User: The target is a CBS domain-containing protein from Bdellovibrionota.

Target sequence: MQVSEVMHKGVSTVQIHDSIKKVAALMKREDIGAVPVYKNERPVGFVTDRDIVVSCVAHGHATDDPISHAMTRDIVFVREGDDITMATKIMRENQISRLLVVNESEQPVGMLTLQDLTKYSNDQNLKAETITEIKR

Starting minibinder: MEDYEKYLTPEEREIFEKFKDTEEIKKLKKRVEKMSDEDLEIMLAVMERAIENHGVSEAEEAGYYLMLFEYRKRKRKQ

Computed backbone of the complex, before any changes:
Amino acid sequence: MQVSEVMHKGVSTVQIHDSIKKVAALMKREDIGAVPVYKNERPVGFVTDRDIVVSCVAHGHATDDPISHAMTRDIVFVREGDDITMATKIMRENQISRLLVVNESEQPVGMLTLQDLTKYSNDQNLKAETITEIKR
Amino acid sequence: MEDYEKYLTPEEREIFEKFKDTEEIKKLKKRVEKMSDEDLEIMLAVMERAIENHGVSEAEEAGYYLMLFEYRKRKRKQ
């Protein structure tokens, strides 16, 4: 079963030089808490609503500052053609429950969550093992 | 003189008062006062989402109450 068969299709992204304000507006408009960050055509980071809070309140960044000041640079992703067992392994190894999904050119095509895997998976042993490792 | 009692609940003020005189909150206040109404509403929405989904430190929560105070104050003037 490929990632593309179970993923949420479509994902909004931002560019590394976009302002914190622009990214916050996107989060509000789409009611999302996390956004992949691209530099041109390459995924380079990830930013959450909490990252923005910390950046502005604790670190004193202005809303016009680039999102690179708030983002996490360790982005993890899978390809839409990958097997879902690959995605499960990556989530477990990185202690994450959400993955950016890209095509062969690393363009964003969707998001995959642990819940997506459980919704379409007939392998309950794989689900149970993955959840145990992530929560640890 | 700011009227925090008029626009913040006692619970909100308790946390805000702990941090209102820190360098971070004093600097944030100057930036918040200059925010447009639109920018303030955007930042409030992001901070509320972060608080509801992950929680934040008390210092960060005080920053949220500062923004909420400014928002409520502006709404009463309209």
């Amino acid at each position: 079963m490929q990632v593309s068969e179970v993923m949420h299709k479509g994902v909004s992204t931002v560019q590394i030089h976009d302002s914190i304000k622009k990214v916050a507006a996107l989060m509000k408009r789409e009611d999302i808490g996390a956004v992949p960050v691209y530099k041109n055509e390459r995924p380079v980071g990830f930013v959450t609503d909490r990252d923005i809070v910390v950046s502005c309140v604790a670190h004193g960044h202005a809303t016009d500052d680039p999102i690179s000041h708030a983002m996490t640079r360790d982005i993890v992703f899978v390809r839409e053609g990958d097997d879902i067992t690959m995605a499960t392994k990556i989530m477990r190894e990185n202690q994450i429950s959400r993955l950016l999904v890209v095509n062969e050119s690393e363009q964003p095509v969707g998001m995959l969550t642990l819940q997506d895997l459980t919704k379409y998976s007939n392998d309950q042993n794989l689900k149970a093992e993955t959840i145990t490792e992530i929560k640890r | 003189m700011e009227d925090y009692e008029k626009y913040l609940t006692p619970e909100e003020r308790e946390i805000f008062e702990k941090f209102k005189d820190t360098e971070e909150i004093k600097k944030l206040k100057k930036r918040v006062e200059k925010m447009s109404d639109e920018d303030l509403e955007i930042m409030l929405a992001v901070m509320e989402r972060a608080i509801e989904n992950h929680g934040v430190s008390e210092a960060e929560e005080a920053g949220y109450y500062l923004m909420l105070f400014e928002y409520r104050k502006r709404k009463r003037k309209q």

Expert: The structures and binding effects here are predicted, not measured, and may be mistaken.

User: With the starting binder as the template, is the mutant with Glu41 to Gln and Ile42 to Phe going to bind worse?

Expert: Yes, it is predicted to bind far worse. In the template, Ile42 on helix 3 rests against the target's Ala24 and Ala25, while Glu41 only grazes target Lys28. The mutant has no reliable bound structure. Phenylalanine may be too bulky here, but the swaps cannot be judged separately.

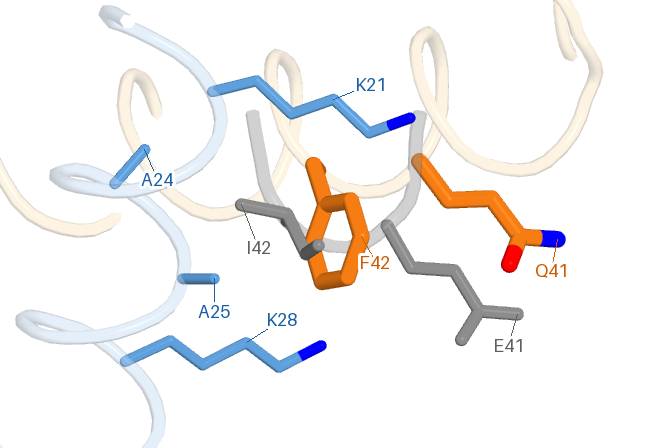
Ile42 to Phe and Glu41 to Gln near target Ala24, Ala25 and Lys28, with old side chains gray, new ones orange and target residues blue. Each close-up shows one of several predicted models, with close polar atoms joined by dashes; a bond that most other predictions lack is treated as absent in the text.

User: Suppose I claim that Val46 to Tyr makes a better binder. Do you agree?

Expert: I disagree; predicted binding is far worse. The binder's Val46 nestles among target Ala24, Asp49 and Ile52, and with tyrosine the binder cannot be placed with confidence. The large ring probably does not fit.

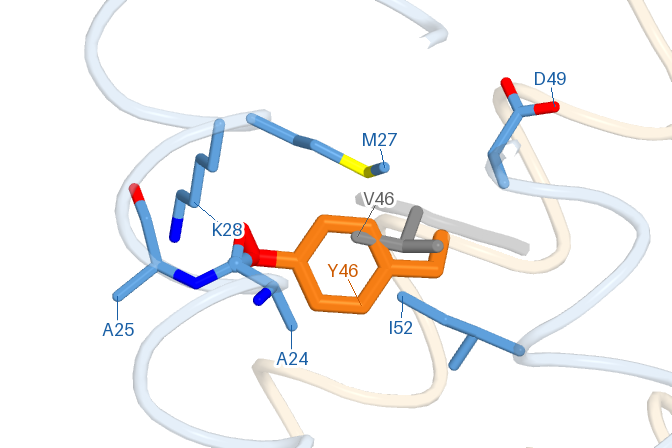
Val46 to Tyr near target Ala24, Asp49 and Ile52.

User: What affinity change is expected from Arg49 to His with Glu60 to Gly?

Expert: A large predicted decrease. Binder Arg49 forms salt bridges with target Asp31 and Asp49 and hydrogen bonds to the target backbone at Asp31 and Ile32. Histidine manages only a hydrogen bond to target Asp49. On helix 4, glycine gives up Glu60's salt bridge to target Arg50 and most of its packing. Either loss, or both, could be responsible.

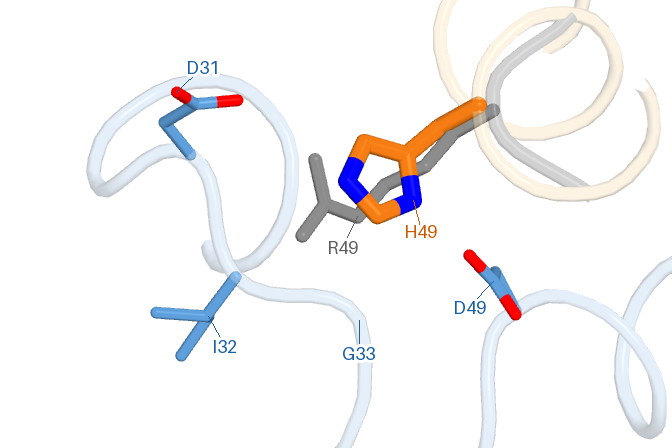
Arg49 to His near target Asp31, Ile32, Gly33 and Asp49.

User: Would Arg31 to Gln with Met35 to Thr hurt the binder's grip?

Expert: Yes, the modelled grip weakens. Arg31 on binder helix 2 hydrogen bonds to the target backbone at Cys56 and Gly60, and the shorter glutamine keeps only the Gly60 bond. In the adjoining loop, threonine loses Met35's faint contact with target Thr63. New packing elsewhere apparently does not compensate.

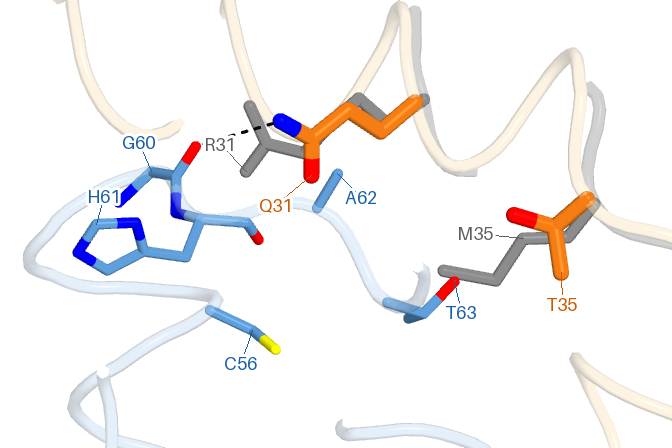
Arg31 to Gln and Met35 to Thr near target Cys56, Gly60 and Thr63.

User: Does the mutant with Met47 to Phe and Arg49 to His lose or gain affinity?

Expert: Neither, by prediction, so the template stays. Histidine again forfeits the arginine's salt bridges. However, where binder Met47 touches only target Val53, phenylalanine also reaches Cys56 and Val57, and binder Ala50 gains a backbone hydrogen bond to target Asp49. These gains may offset the loss.

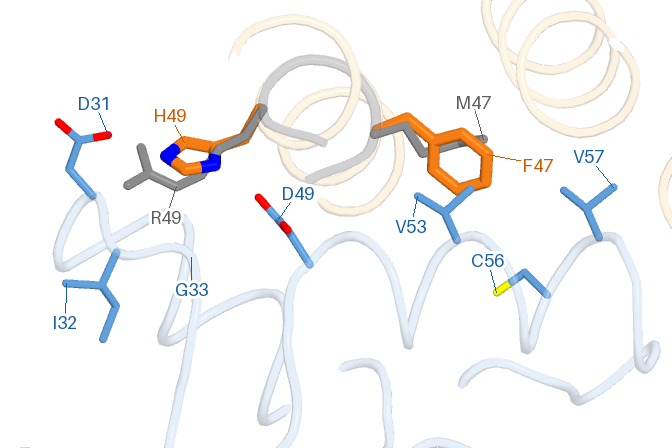
Arg49 to His and Met47 to Phe near target Asp31, Asp49, Val53 and Val57.

User: Is Ala59 to Phe a favourable swap for binding?

Expert: It is predicted to be neutral and is not kept. Ala59 on binder helix 4 hardly reaches target Val57, whereas the ring lies against both Val57 and Ala58. The contacts do not explain why this brings no benefit.

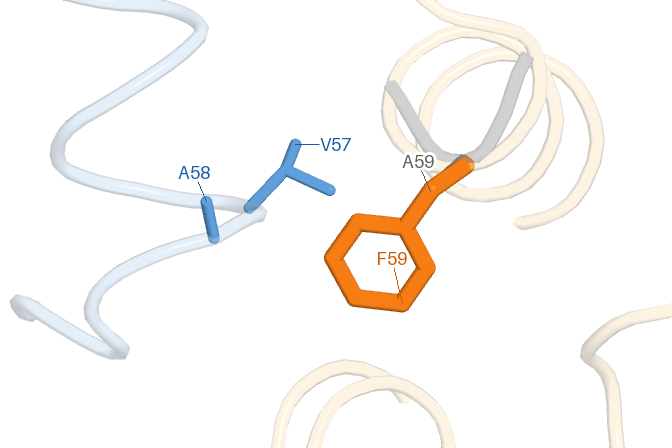
Ala59 to Phe beside target Val57 and Ala58.

User: Is the Ile42 to Thr mutant going to bind worse?

Expert: No, it is predicted to bind better, and it becomes the template. Threonine touches target Ala24 and Ala25 as isoleucine does, while binder Met43 now reaches target Ile52 and binder Val46 reaches target Met27. The smaller side chain may let helix 3 settle more snugly, consistent with the poor showing of the mutant carrying phenylalanine here.

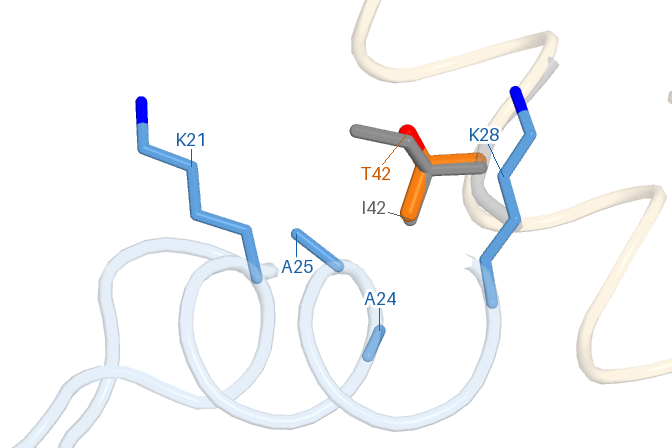
Ile42 to Thr beside target Ala24 and Ala25.

User: My claim is that Glu24 to Phe improves on this template. Agree or disagree?

Expert: Disagree; computed binding is far worse. Glu24 on binder helix 2 skims target Val57 and Ala58. Phenylalanine packs against that valine, but binder Arg31 loses its hydrogen bond to the backbone of target Gly60. The ring may shift helix 2, though these changes hardly explain so large a drop.

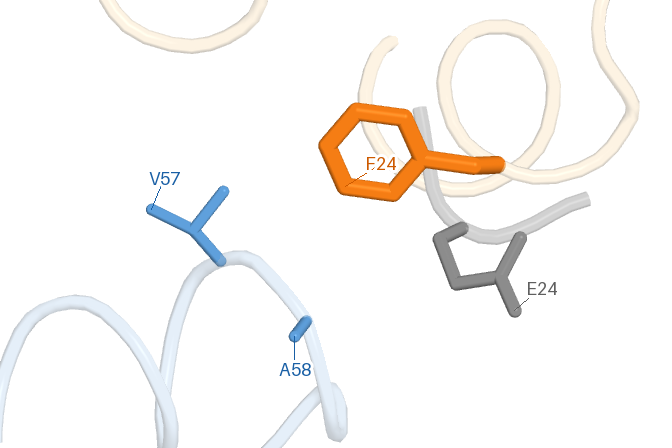
Glu24 to Phe beside target Val57 and Ala58.

User: How is affinity expected to change with Asp39 to His?

Expert: It is expected to decrease. Binder Asp39 forms a salt bridge with target Lys21. Histidine still touches that lysine and hydrogen bonds to target Thr63, but the charge pairing is gone, and binder Arg31 and Met43 also lose contacts. A negative charge probably suits this spot.

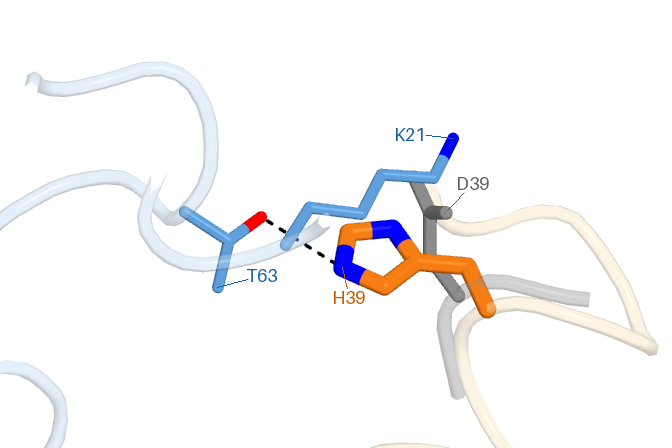
Asp39 to His near target Lys21 and Thr63.

User: Would Met43 to Glu with Glu60 to Phe loosen the binder's hold?

Expert: Yes, predicted binding weakens greatly, and no dependable bound arrangement emerges. The template's Met43 lies against target Ile52, Cys56 and Thr63, and its Glu60 pairs with target Arg50. Putting a charge on a largely nonpolar patch while removing a salt bridge could be costly, but neither swap is isolated.

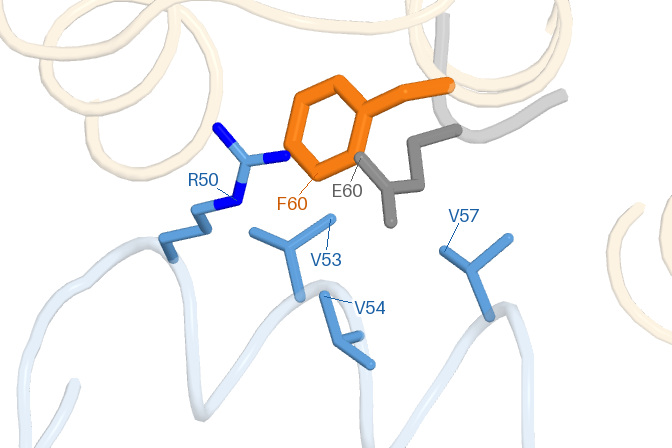
Glu60 to Phe near target Arg50, Val53, Val54 and Val57.

User: Does Leu28 to Phe with Met47 to Phe lose or gain affinity?

Expert: It gains predicted affinity, and both swaps join Thr42 in the template. Binder position 28 extends its reach from target Val57 to Cys56 as well, and position 47 from target Val53 to Val57. Binder Glu60 picks up target Val54, although binder Met43 loses target Ile52 and Cys56. Together, the rings seem to cover this hydrophobic stretch of helix more fully.

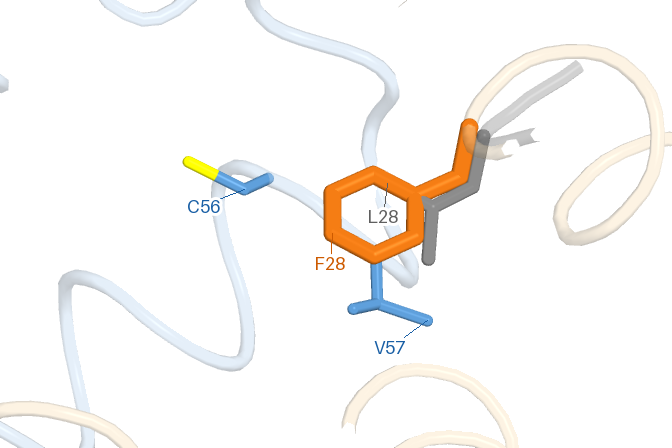
Leu28 to Phe beside target Cys56 and Val57.

User: Is Glu41 to Asn favourable for binding?

Expert: It is neither favourable nor harmful in the predictions, so the template keeps Glu41. Both side chains merely brush target Lys28, suggesting that this position contributes little.

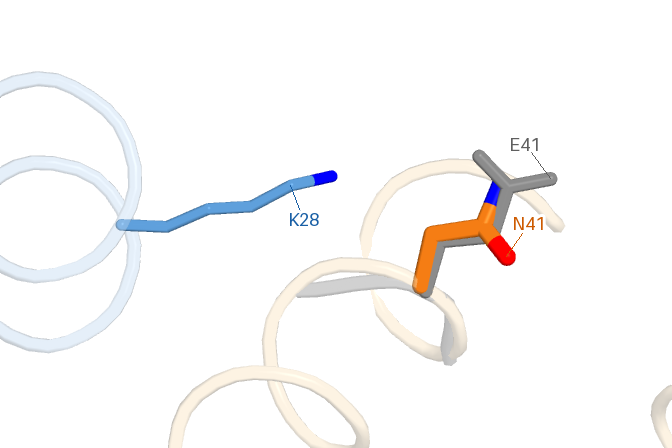
Glu41 to Asn near target Lys28.

User: Will the mutant with Lys20 to Ala and His54 to Ser bind worse?

Expert: No, it is predicted to bind about equally, and the template stands. Binder loop position 20 has no lasting contact with the target either way. At binder position 54, histidine and serine alike only skim target Asp49 and Arg50.

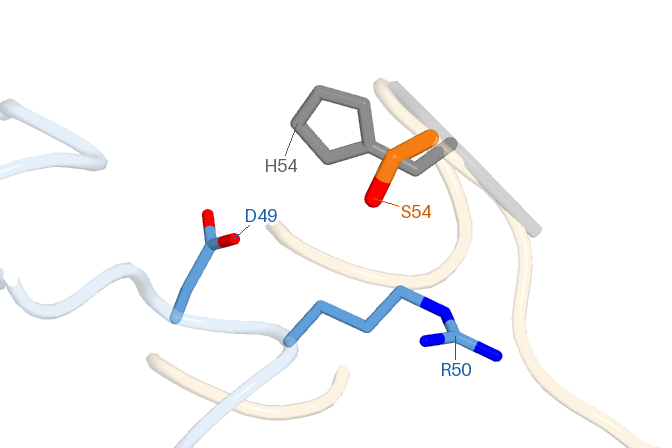
His54 to Ser near target Asp49 and Arg50.

User: I claim that Glu24 to Asp with Ala50 to Val beats the template. Do you agree?

Expert: I disagree; modelled binding is about equal, and neither swap is kept. Binder Ala50 sits against target Asp49 and Arg50, and valine adds Val53. The new aspartate meets target Ala58, whereas glutamate only grazes Val57. But binder Val46 loses target Ile52, and binder Arg49 loses its backbone bond to target Ile32, so gains and losses may cancel.

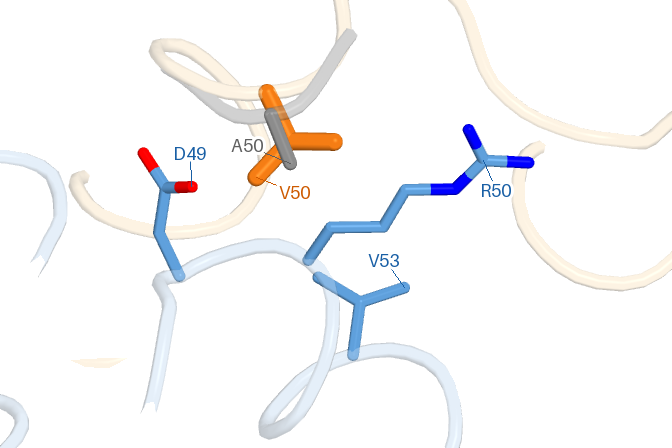
Ala50 to Val beside target Asp49, Arg50 and Val53.

User: What affinity change is expected for Phe47 to Asp with Ala50 to Gly?

Expert: A large decrease is predicted. Aspartate keeps the ring's contact with target Val53 but loses Val57, and it puts a charge against a hydrophobic surface. Glycine gives up most of alanine's contact with target Asp49 and Arg50 and may destabilize binder helix 3. Both could contribute.

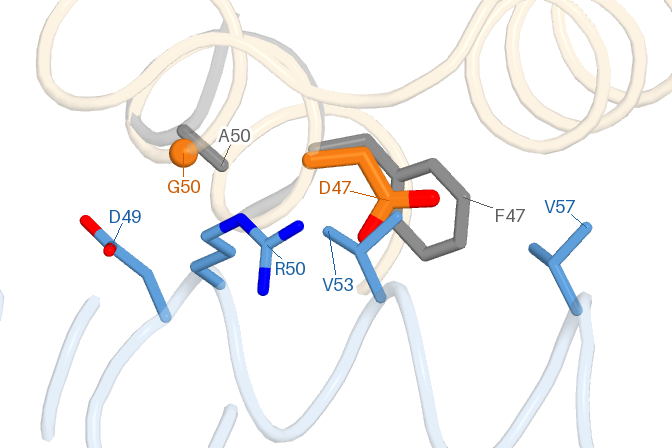
Ala50 to Gly and Phe47 to Asp near target Asp49, Arg50, Val53 and Val57.

User: Would Phe28 to Leu with Ala50 to Val hurt the grip?

Expert: Yes, it is predicted to weaken binding. Leucine scarcely reaches target Cys56 and Val57, which the ring covers. Valine again adds target Val53, while binder Val46, Arg49 and Glu60 each lose some packing. Since the earlier mutant with this valine holds steady, losing the ring is the likelier cause.

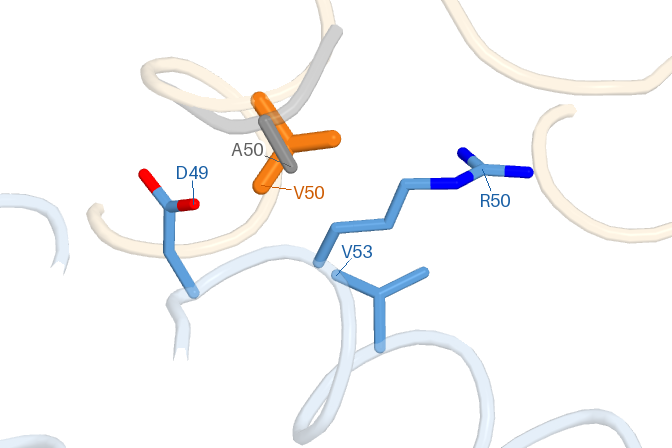
Ala50 to Val near target Asp49, Arg50 and Val53.

User: Does Glu41 to Asp with Val46 to Met gain or lose affinity?

Expert: It loses a great deal of predicted affinity. Binder position 41 still only brushes target Lys28. Methionine keeps valine's partners and adds target Met27, but binder Ala50 and Glu60 lose packing with target Arg50 and Val54, respectively. Given the tyrosine result, crowding at binder position 46 is plausible, though not isolated here.

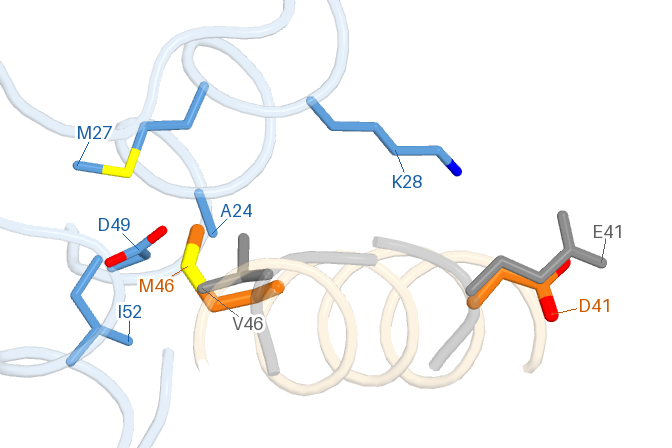
Val46 to Met and Glu41 to Asp near target Ala24, Met27, Lys28 and Ile52.

User: Is Glu60 to Gly alone a favourable swap?

Expert: It is computed to be neutral, so the template is unchanged. Glycine loses the salt bridge to target Arg50 and most packing with target Val53, Val54 and Val57, while binder Val56 gains contact with target Val53. The bridge appears dispensable here. The earlier steep drop may reflect the pairing with Arg49 to His, or the different template.

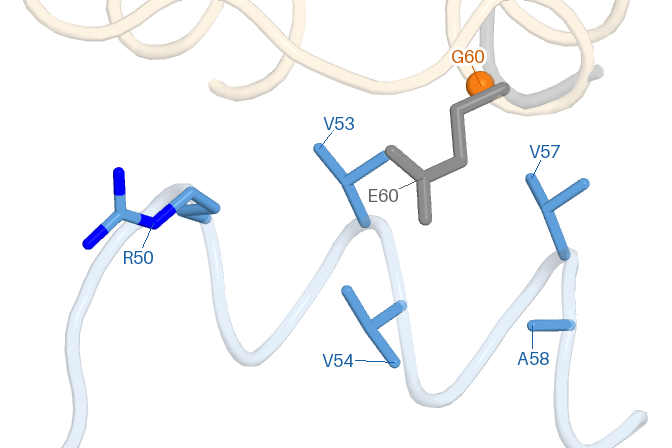
Glu60 to Gly near target Arg50, Val53, Val54 and Val57.

User: Which design comes out best, and what does this target want from a binder?

Expert: The best carries Leu28 to Phe, Ile42 to Thr and Met47 to Phe. It is predicted to bind better than the starting design, with a confidently modelled interface.

Final sequence: MEDYEKYLTPEEREIFEKFKDTEEIKKFKKRVEKMSDEDLETMLAVFERAIENHGVSEAEEAGYYLMLFEYRKRKRKQ

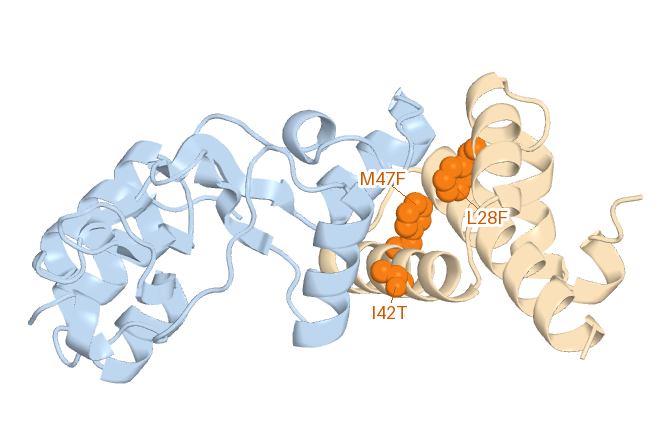
The final complex, with the target pale blue, the binder pale orange and the side chains that differ from the start as orange spheres.

Binder helix 3 carries most of the interface. The predictions favor compact side chains along it: threonine at 42 against target Ala24 and Ala25, valine at 46 beside target Ile52, and alanine at 50, where valine seems tolerable. They also favor phenylalanines together at binder positions 28 and 47, covering target Val53, Cys56 and Val57.

Around this core, they favor keeping binder Asp39 opposite target Lys21 and, less certainly, binder Arg31 at the target backbone and binder Arg49 between target Asp31 and Asp49. Binder positions 20, 41, 54 and 59 look tolerant, and 60 accepts glycine in the final design.

The predictions argue against bulk at binder position 46 and phenylalanine at 24. From paired swaps only, they also caution against bulk at 42, acidic side chains at 43 or 47, and glycine at 50. Added contact does not ensure better predicted binding, especially when existing contacts are lost in exchange.